The target is a metal-binding protein from Pseudomonadota.

Target sequence: MSRQWTLLGADGQPFLSDRPGSLGGHRRSHIYGRLDCPVALRLIAKGHDLRRNRVFFLDEVSACAAGYRPCARCLPEAYKRWKADLGDMD

Starting nanobody, numbered sequentially along the chain: QVQLQESGGGLVQAGGSLRLSCAASGNTSGIINIGWYRQAPGKERELVASIVLKSKTVYADSVKGRFTISRDNAKNTVYLQMNSLKPEDTAVYYCAARVPKGKFDDGGPYDVDMYWGQGTQVTVSS

Backbone model:
């Protein structure tokens, strides 16, 4: 059996993927970030809500389509661009 | 509040084409994505295609190469060009948009509202 991972798709629903996720997210706050984010890893180690509610995305486009935004701390350039794109929609 | 109005559905033979339109009105600033979902009888609603923020696009695997989503910003209208239609594309097609709730600040939790159109029926006969 080929290994598969459960990720969230662009519609915010789970699907089986042949590849692991490249980004982690928090389903309650709708924020996504790097898998190795030190803040996220520390919260997970403490048994915080992020551990139980962690989700994974293939890429940024999928995460954004699902209604998540980049973490301002571990993805600061992506967050700045996201915020600018949102403002330009005026 | 965002209002979404779909049009362009109908009956078409397999292999044919249709173009759906979704006109957005009301408080359209801050739409973070807008696109199309569909729901066939007895199935769950699924994403078909979406435009994220300004120009990034996503498609369901089942429609890639056949459907094209596009946007006319001057008209606040999103289109779904559906080519090479198959009977399995038969569904009610819904326009949907995601908009952040209120103002957000750096690093905090953020929620979105989801706005839906009324749906337009697409029926593809064999």
């Amino acid at each position: 059996m080929s290994r598969q991972w459960t990720l969230l798709g662009a519609d915010g629903q789970p699907f089986l993927s042949d590849r692991p996720g490249s980004l982690g997210g928090h389903r309650r706050s709708h924020i996504y970030g790097r898998l190795d984010c030190p803040v996220a890893l520390r919260l997970i180690a403490k048994g915080h809500d992020l551990r139980r509610n962690r989700v994974f995305f293939l890429d940024e486009v999928s995460a954004c389509a699902a209604g998540y935004r980049p973490c301002a701390r571990c993805l600061p350039e992506a967050y700045k661009r996201w915020k600018a794109d949102l403002g330009d929609m005026d | 509040q965002v209002q979404l109005q779909e049009s362009g559905g109908g009956l078409v033979q397999a292999g044919g084409s249709l173009r759906l339109s979704c006109a957005a009105s009301g408080n359209t600033s801050g739409i973070i994505n807008i696109g199309w979902y569909r729901q066939a009888p007895g199935k769950e609603r699924e994403l078909v295609a979406s435009i994220v923020l300004k120009s990034k696009t996503v498609y369901a695997d089942s429609v890639k190469g056949r459907f094209t989503i596009s946007r006319d910003n001057a008209k606040n209208t999103v289109y779904l060009q559906m080519n090479s239609l198959k009977p399995e594309d038969t569904a009610v097609y819904y326009c949907a948009a995601r908009v952040p709730k209120g103002k957000f600040d750096d690093g905090g939790p953020y929620d979105v509202d989801m706005y839906w159109g009324q749906g337009t029926q697409v029926t593809v006969s064999s």

Everything said here about structure and binding is computed from modeled complexes, and none of it has been tested at the bench.

The first variant carries a single substitution, valine 112 to threonine, near the end of CDR3. In the parent sequence, Val112 only grazes the target's Gly67, so this is a swap of one small branched side chain for a more polar one at the edge of the interface. Predicted binding is much stronger, and the variant becomes the new parent sequence. Thr112 itself makes no steady contact with the target. Elsewhere, the binder's Ile32 now reaches the target's Met89, and Arg98 shifts its packing from Ala66 to Gly67, while Asn33 drops one of its two hydrogen bonds, the one to the backbone of Ala65. These small trades don't account for a gain of this size.

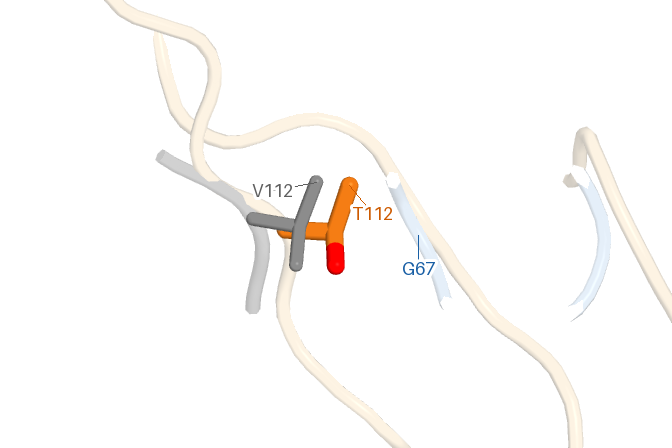
Valine 112 to threonine, with the old side chain in gray, the new one in orange and the target's Gly67 in blue. Throughout, dashed lines are the polar contacts of just the one model drawn; a bond that most other predictions lack is treated as absent in the text.

Next comes serine 29 to methionine, in CDR1. Ser29 packs against the target's Asp90, the last residue of the target chain. Methionine is longer and greasier, but has no charge to offer an aspartate. The substitution is predicted to be harmless, with binding about the same, so the parent sequence stays as it was. Met29 rests on Asp90 just as serine did. The likely reason is that a neutral side chain gains little from an acidic residue at the rim.

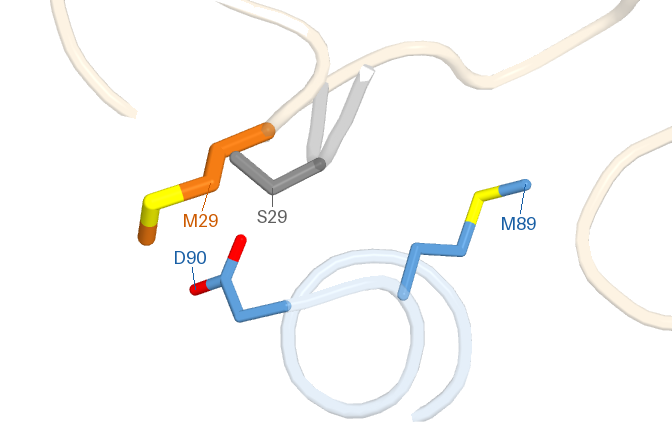
Serine 29 to methionine, beside the target's Met89 and Asp90.

Three substitutions arrive together in the following variant: asparagine 33 to alanine in CDR1, and tyrosine 110 to phenylalanine plus aspartate 111 to glutamate in CDR3. Asn33 hydrogen-bonds to the backbone of the target's Cys64. Tyr110 lies across His30, Gly67, Tyr68, Arg69 and Trp82, and its backbone also hydrogen-bonds to Ser29 and His30. Asp111 hydrogen-bonds to His30. Predicted binding is stronger, and all three substitutions are carried forward. Ala33 now just brushes Ala65, and Glu111 has only glancing contact with Arg28 and His30. Phe110 keeps both backbone hydrogen bonds and most of its packing, losing only His30. Nearby, the binder's Lys56 forms a salt bridge with the target's Asp85. The gain can't be assigned to any one of the three, but Phe110 probably holds its place because its backbone bonds don't need the tyrosine hydroxyl.

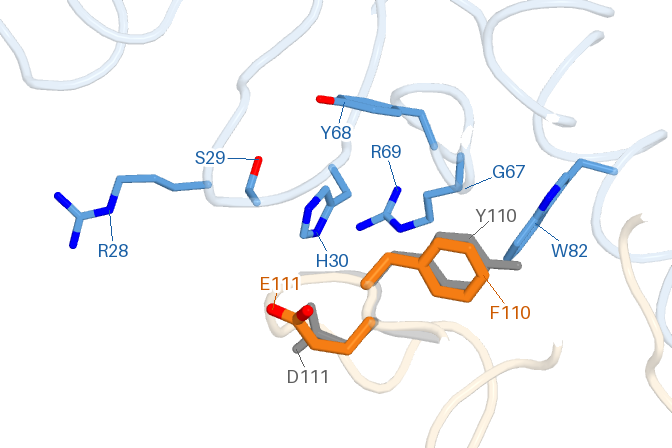
Tyrosine 110 to phenylalanine and aspartate 111 to glutamate, near the target's Arg28, Ser29, His30, Gly67, Tyr68, Arg69 and Trp82.

Position 33 is then changed again, alanine 33 to tryptophan. The alanine has light contact with the target's Ala65, and the question is whether a large aromatic ring can use that spot better. This substitution is predicted to be very harmful: the model no longer settles on a reliable binding pose, so there are no new contacts to read. The parent sequence is kept. A plausible reason is size, since the indole ring is far bulkier than the methyl group it replaces.

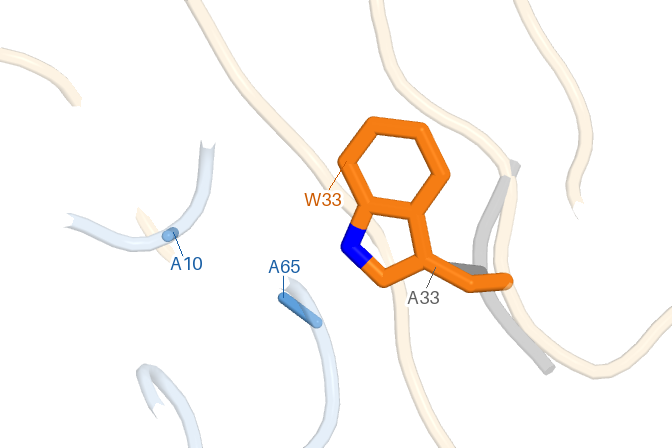
Alanine 33 to tryptophan, laid onto the parent's pose, with the target's Ala10 and Ala65.

Another triple follows: serine 29 to tyrosine in CDR1, valine 52 to leucine in CDR2, and arginine 98 to tyrosine in CDR3. Ser29 has no steady contact in the current parent sequence. Val52 packs on the target's Val61, Cys64 and Ala65, while Arg98 hydrogen-bonds to the backbone of Ala65 and packs on Ala66 and Gly67. Predicted binding is far weaker, again without a dependable pose, and the parent sequence is unchanged. The three can't be separated here, though trading arginine for tyrosine removes a positive charge from a side chain that was well engaged, which may contribute.

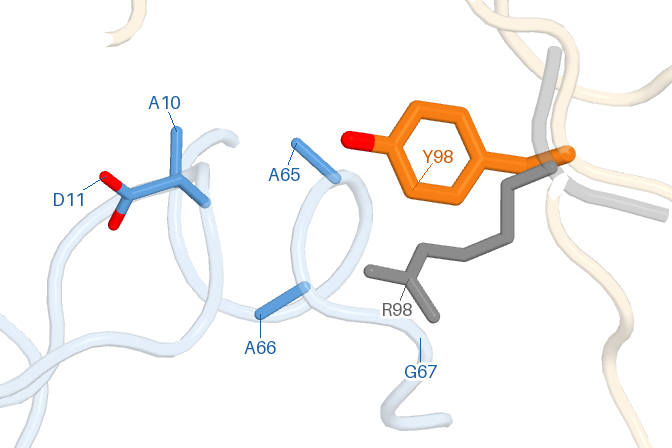
Arginine 98 to tyrosine, laid onto the parent's pose, with the target's Ala10, Asp11, Ala65, Ala66 and Gly67.

The next variant combines glycine 30 to aspartate in CDR1, lysine 54 to arginine in CDR2, and glycine 108 to valine in CDR3. Gly30 makes no steady contact. Lys54 has a salt bridge with the target's Asp88 and packs on Asp85. Gly108 brushes Arg69. Predicted binding is weaker, so none of these is kept. Arg54 actually bridges both Asp85 and Asp88, and Val108 makes only light contact with Ile31 and Arg69. Against that, the binder's Lys56 loses its salt bridge with Asp85, and Leu53 loses Leu86. One candidate cause is the new Asp30, whose negative charge sits near an acidic stretch of the target, but the grouping leaves this open.

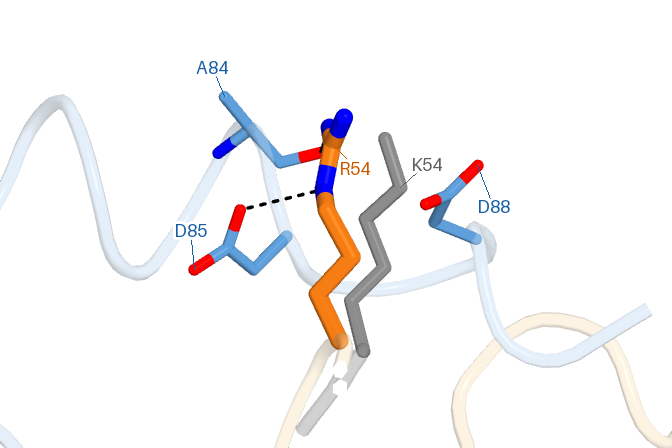
Lysine 54 to arginine, facing the target's Ala84, Asp85 and Asp88.

Threonine 57 to leucine, in CDR2, is tried alone. Thr57 has only a passing contact with the target's Val61, and leucine is larger and fully nonpolar. Predicted binding is about the same, and the parent sequence stands. Leu57 finds no steady partner on the target, and the binder's Leu53 loses its touch on Leu86. The position probably lies too far out for its side chain to matter much.

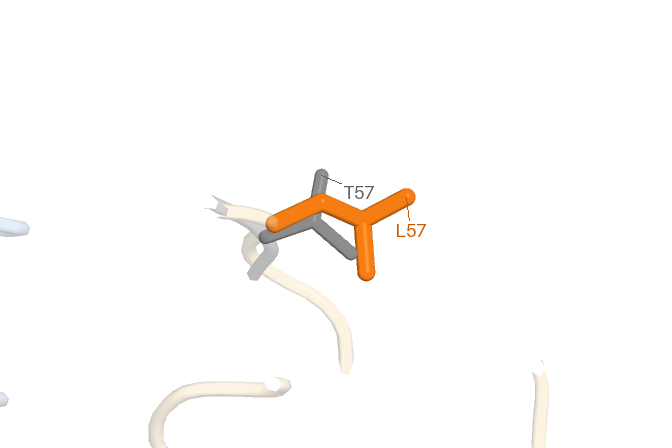
Threonine 57 to leucine, with no target residue close enough to be drawn.

Arginine 98 to isoleucine now tests that CDR3 position by itself. As before, Arg98 hydrogen-bonds to the backbone of the target's Ala65 and packs on Ala66 and Gly67. Isoleucine could still pack, but it has no polar group to bond with. The substitution is predicted to be very harmful, with no trustworthy pose, and the parent sequence remains. Because nothing else changes, the loss belongs to this position, and the missing hydrogen bond and charge are the likeliest explanation.

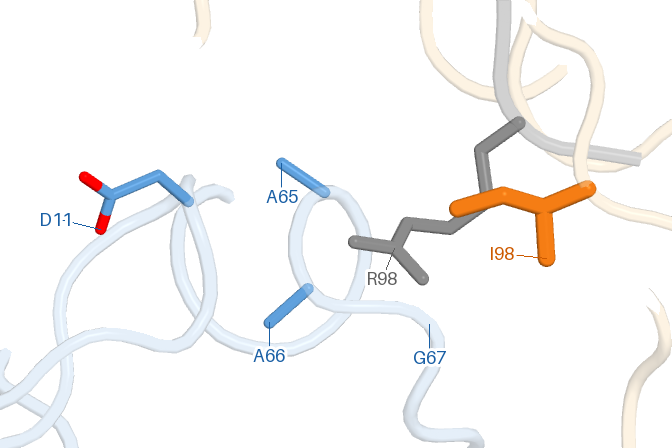
Arginine 98 to isoleucine, with the target's Asp11, Ala65, Ala66 and Gly67.

Then lysine 56 to alanine, in CDR2. Lys56 packs on the target's Val61 and forms a salt bridge with Asp85, so alanine gives up both a charge and most of the side chain's length. Predicted binding is stronger, and Ala56 goes into the parent sequence. The packing on Val61 survives, while the salt bridge is gone. Perhaps a small nonpolar residue suits Val61 better than a lysine that has to give up water to sit there, which would mean the salt bridge was worth little.

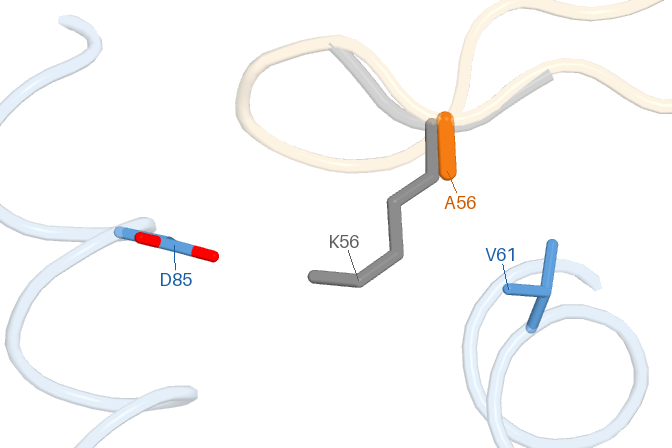
Lysine 56 to alanine, with the target's Val61 and Asp85.

Valine 52 to leucine returns as a lone substitution. Val52 still packs on the target's Val61, Cys64 and Ala65, and leucine adds just one carbon. Even so, predicted binding is far weaker, and valine stays. Leu52 touches the same three residues, but its surroundings change: the binder's Leu53 loses Cys64 and Trp82, and Ser29 loses Asp90, against a single new contact from Ile32 to Met89. The slightly larger side chain may be pushing its neighbors out of place.

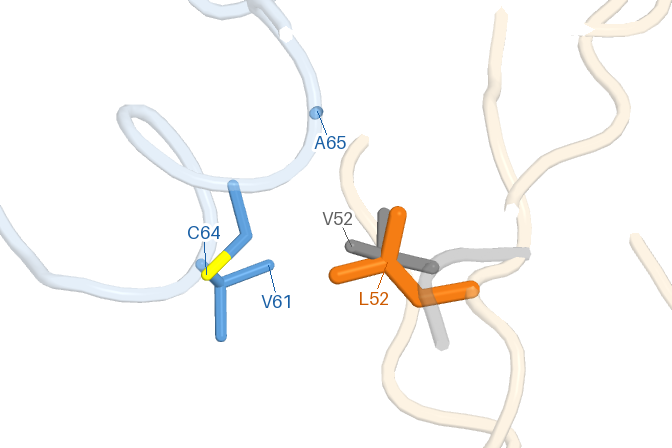
Valine 52 to leucine, against the target's Val61, Cys64 and Ala65.

The next variant joins leucine 53 to proline in CDR2 with phenylalanine 104 to leucine and phenylalanine 110 to tyrosine in CDR3. Leu53 packs on the target's Cys64, Trp82, Asp85 and Met89. Phe104 packs on Trp82, Lys83 and Leu86. Phe110 has its two backbone hydrogen bonds and broad packing. The set is predicted to be very harmful, and the parent sequence is retained. Pro53 keeps only Asp85 and Met89, and Leu104 only Leu86, whereas Tyr110 holds everything and adds His30. The binder's Arg71 even gains a salt bridge with Asp90. Lost packing on Trp82 from positions 53 and 104 is a reasonable suspect, though the data don't say which substitution does the damage.

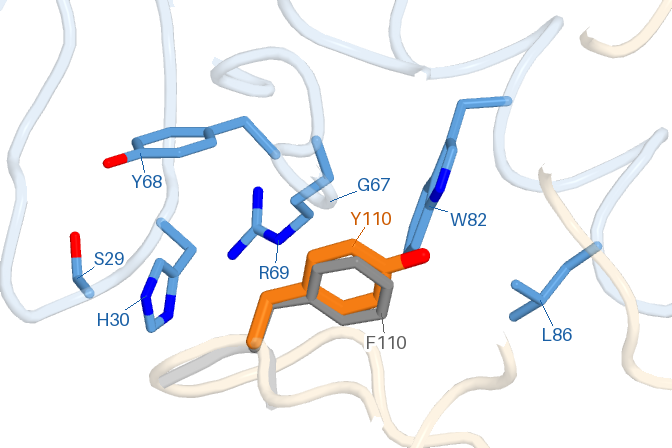
Phenylalanine 110 to tyrosine, among the target's Ser29, His30, Gly67, Tyr68, Arg69, Trp82 and Leu86.

Serine 29 to arginine puts a positive charge directly beside the target's Asp90, which Ser29 packs against. On paper, that is a good match. Predicted binding is nevertheless about the same, and the parent sequence doesn't change. Arg29 packs on Asp90 but forms no salt bridge in the model, which may be why the opposite charge earns nothing visible.

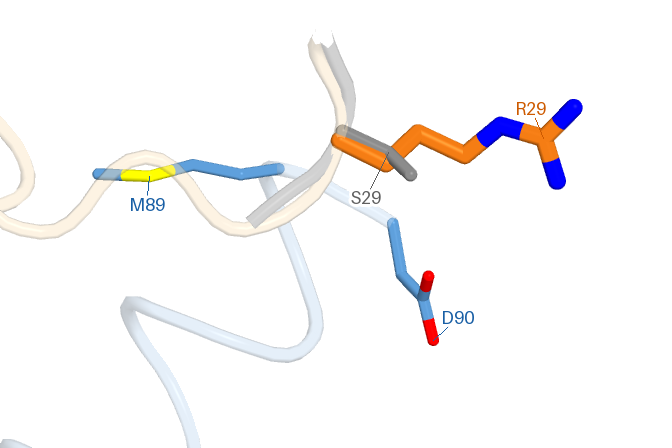
Serine 29 to arginine, beside the target's Met89 and Asp90.

Another group of three: glycine 30 to glutamate in CDR1, valine 52 to alanine in CDR2, and aspartate 105 to serine in CDR3. Gly30 grazes the target's Leu86 and Met89, Val52 packs on Val61, Cys64 and Ala65, and Asp105 has no steady contact. Predicted binding is far weaker, the pose is not reliable, and the parent sequence holds. Alanine would fill less of the space valine occupies, and glutamate brings negative charge toward an acidic area. Either could contribute, and the variant can't tell them apart.

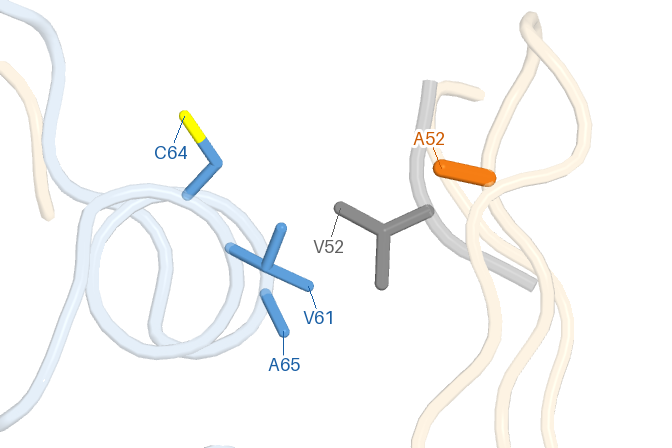
Valine 52 to alanine, laid onto the parent's pose, with the target's Val61, Cys64 and Ala65.

Lysine 103 to arginine, in CDR3, swaps one positive side chain for another at a position with no steady target contact. It is predicted to be harmless, with binding about the same, and lysine stays in the parent sequence. Arg103 makes no steady contact either, so the flat result is what like-for-like chemistry away from the target would suggest.

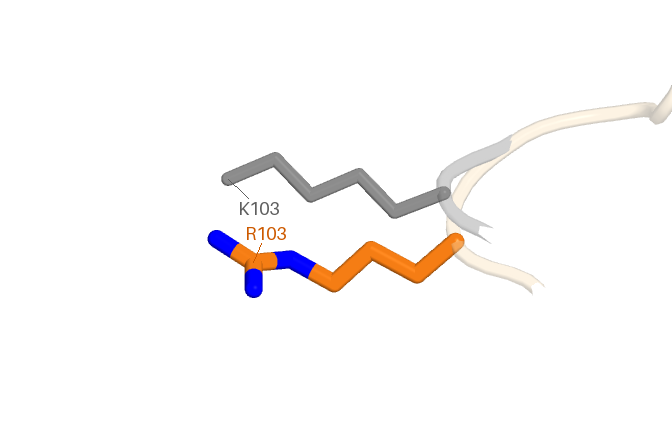
Lysine 103 to arginine, with no target residue close enough to be drawn.

Isoleucine 32 to valine, alanine 33 to asparagine and leucine 53 to valine come next, two in CDR1 and one in CDR2. Ile32 lightly touches the target's Cys64, Leu86 and Met89, Ala33 brushes Ala65, and Leu53 packs on Cys64, Trp82, Asp85 and Met89. Predicted binding is far weaker, and the parent sequence is kept. Val32 packs on Leu86 and Asn33 on Ala65, but Val53 retains only Asp85. The binder's Lys54 also loses its salt bridge with Asp88. The shorter side chain at 53 plausibly explains the lost packing there, but how much of the drop it causes is unclear.

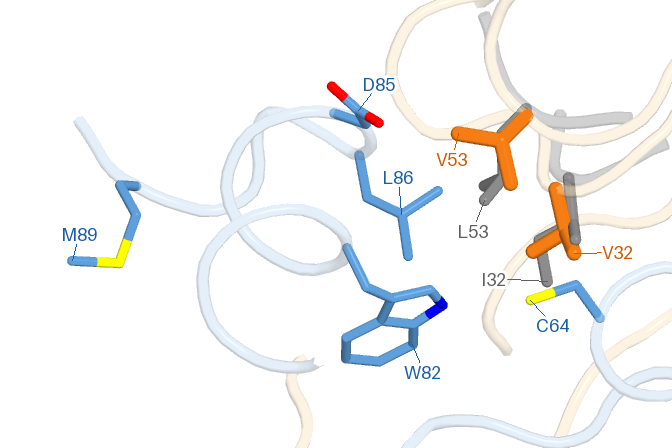
Leucine 53 to valine and isoleucine 32 to valine, near the target's Cys64, Trp82, Asp85, Leu86 and Met89.

Phenylalanine 110 to valine strips the aromatic ring from a CDR3 residue that packs on the target's Gly67, Tyr68, Arg69 and Trp82 and hydrogen-bonds through its backbone to Ser29 and His30. Predicted binding is about the same, so phenylalanine remains. Val110 keeps both backbone bonds and the packing on Arg69 and Trp82, but loses Gly67 and Tyr68. The backbone of the binder's Gly107 picks up hydrogen bonds to Arg69 and Tyr79, which may offset the smaller side chain.

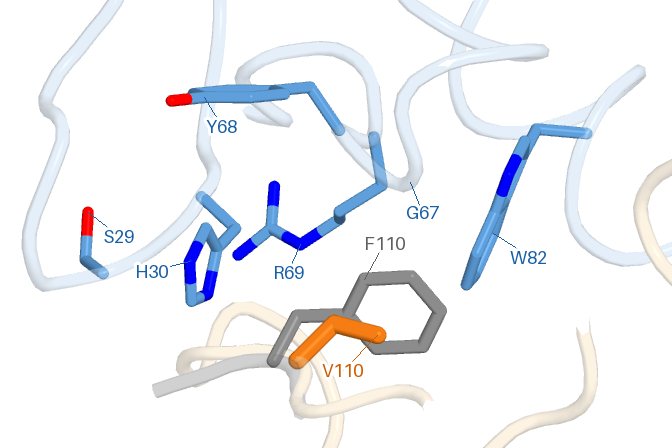
Phenylalanine 110 to valine, among the target's Ser29, His30, Gly67, Tyr68, Arg69 and Trp82.

The following variant takes glycine 30 to valine in CDR1, with leucine 53 to tyrosine and alanine 56 to valine in CDR2. Gly30 grazes the target's Leu86 and Met89, Leu53 has its four packing partners, and Ala56 packs on Val61. Predicted binding is far weaker, and the parent sequence stays. Tyr53 keeps all four partners and adds a hydrogen bond to Trp82, and Val56 still packs on Val61. The visible losses are modest: Val52 lets go of Val61, and Lys54 of Asp85. The contacts alone don't explain so large a drop.

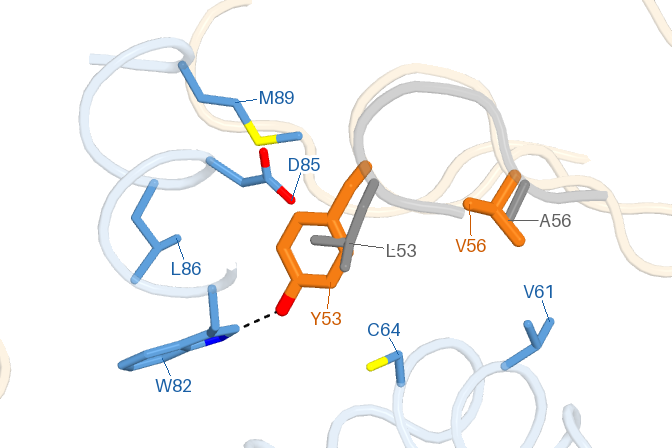
Leucine 53 to tyrosine and alanine 56 to valine, near the target's Val61, Cys64, Trp82, Asp85, Leu86 and Met89.

Isoleucine 31 to methionine, in CDR1, exchanges one nonpolar side chain for a more flexible one. Ile31 only skims the target's Met89. The substitution is predicted to be harmless, with binding about the same, and isoleucine is kept. Met31 skims Leu86 as well as Met89, and such light contact probably carries little weight either way.

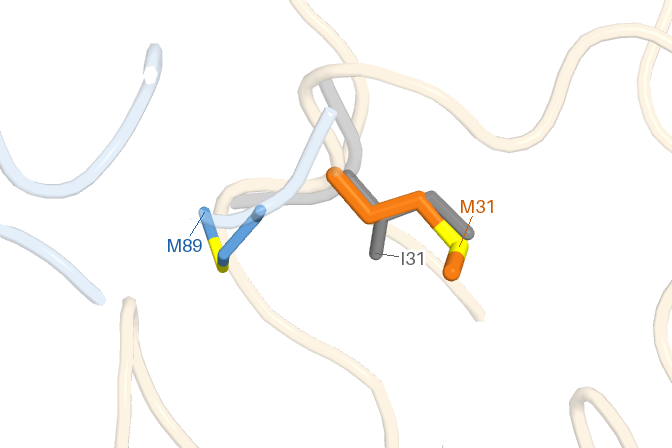
Isoleucine 31 to methionine, beside the target's Met89.

That makes the alanine 56 variant the best of the series. It differs from the start by alanine 33, alanine 56, phenylalanine 110, glutamate 111 and threonine 112, and its predicted binding is much stronger than that of the starting nanobody.

Final nanobody: QVQLQESGGGLVQAGGSLRLSCAASGNTSGIIAIGWYRQAPGKERELVASIVLKSATVYADSVKGRFTISRDNAKNTVYLQMNSLKPEDTAVYYCAARVPKGKFDDGGPFETDMYWGQGTQVTVSS

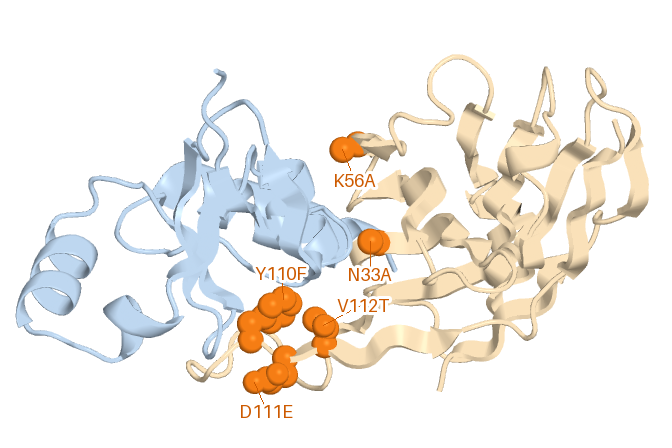
The whole final complex, with the target in pale blue, the binder in pale orange and the side chains that differ from the start as orange spheres.

So what does this target want from a binder? The predictions favor an arginine at 98, which reaches the backbone of Ala65; isoleucine alone is enough to ruin the modeled binding. They favor valine at 52, against Val61, Cys64 and Ala65, since leucine alone is very harmful and alanine fails within a group. Position 33 should stay small: tryptophan is very harmful, while alanine arrives in a successful group. At 56, alanine beats lysine against Val61.

Leucine 53 looks worth keeping over Trp82 and Met89, as proline, valine and tyrosine all appear in failing variants, though never alone. Phe104 packs on the same tryptophan, and its only replacement, leucine, also fails in company. Lys54 suits the acidic pair Asp85 and Asp88. Position 110 is more forgiving, since valine matches phenylalanine, and its backbone hydrogen bonds persist throughout. Threonine is clearly favored over valine at 112, for reasons the contacts don't show.

Avoid extra bulk at 33 and 52, and don't give up the arginine at 98. Be wary of replacing Gly30, since aspartate, glutamate and valine there all occur in weaker variants, again never alone. Positions 29, 31, 57 and 103 tolerate the single substitutions tried, so they are poor places to look for large gains.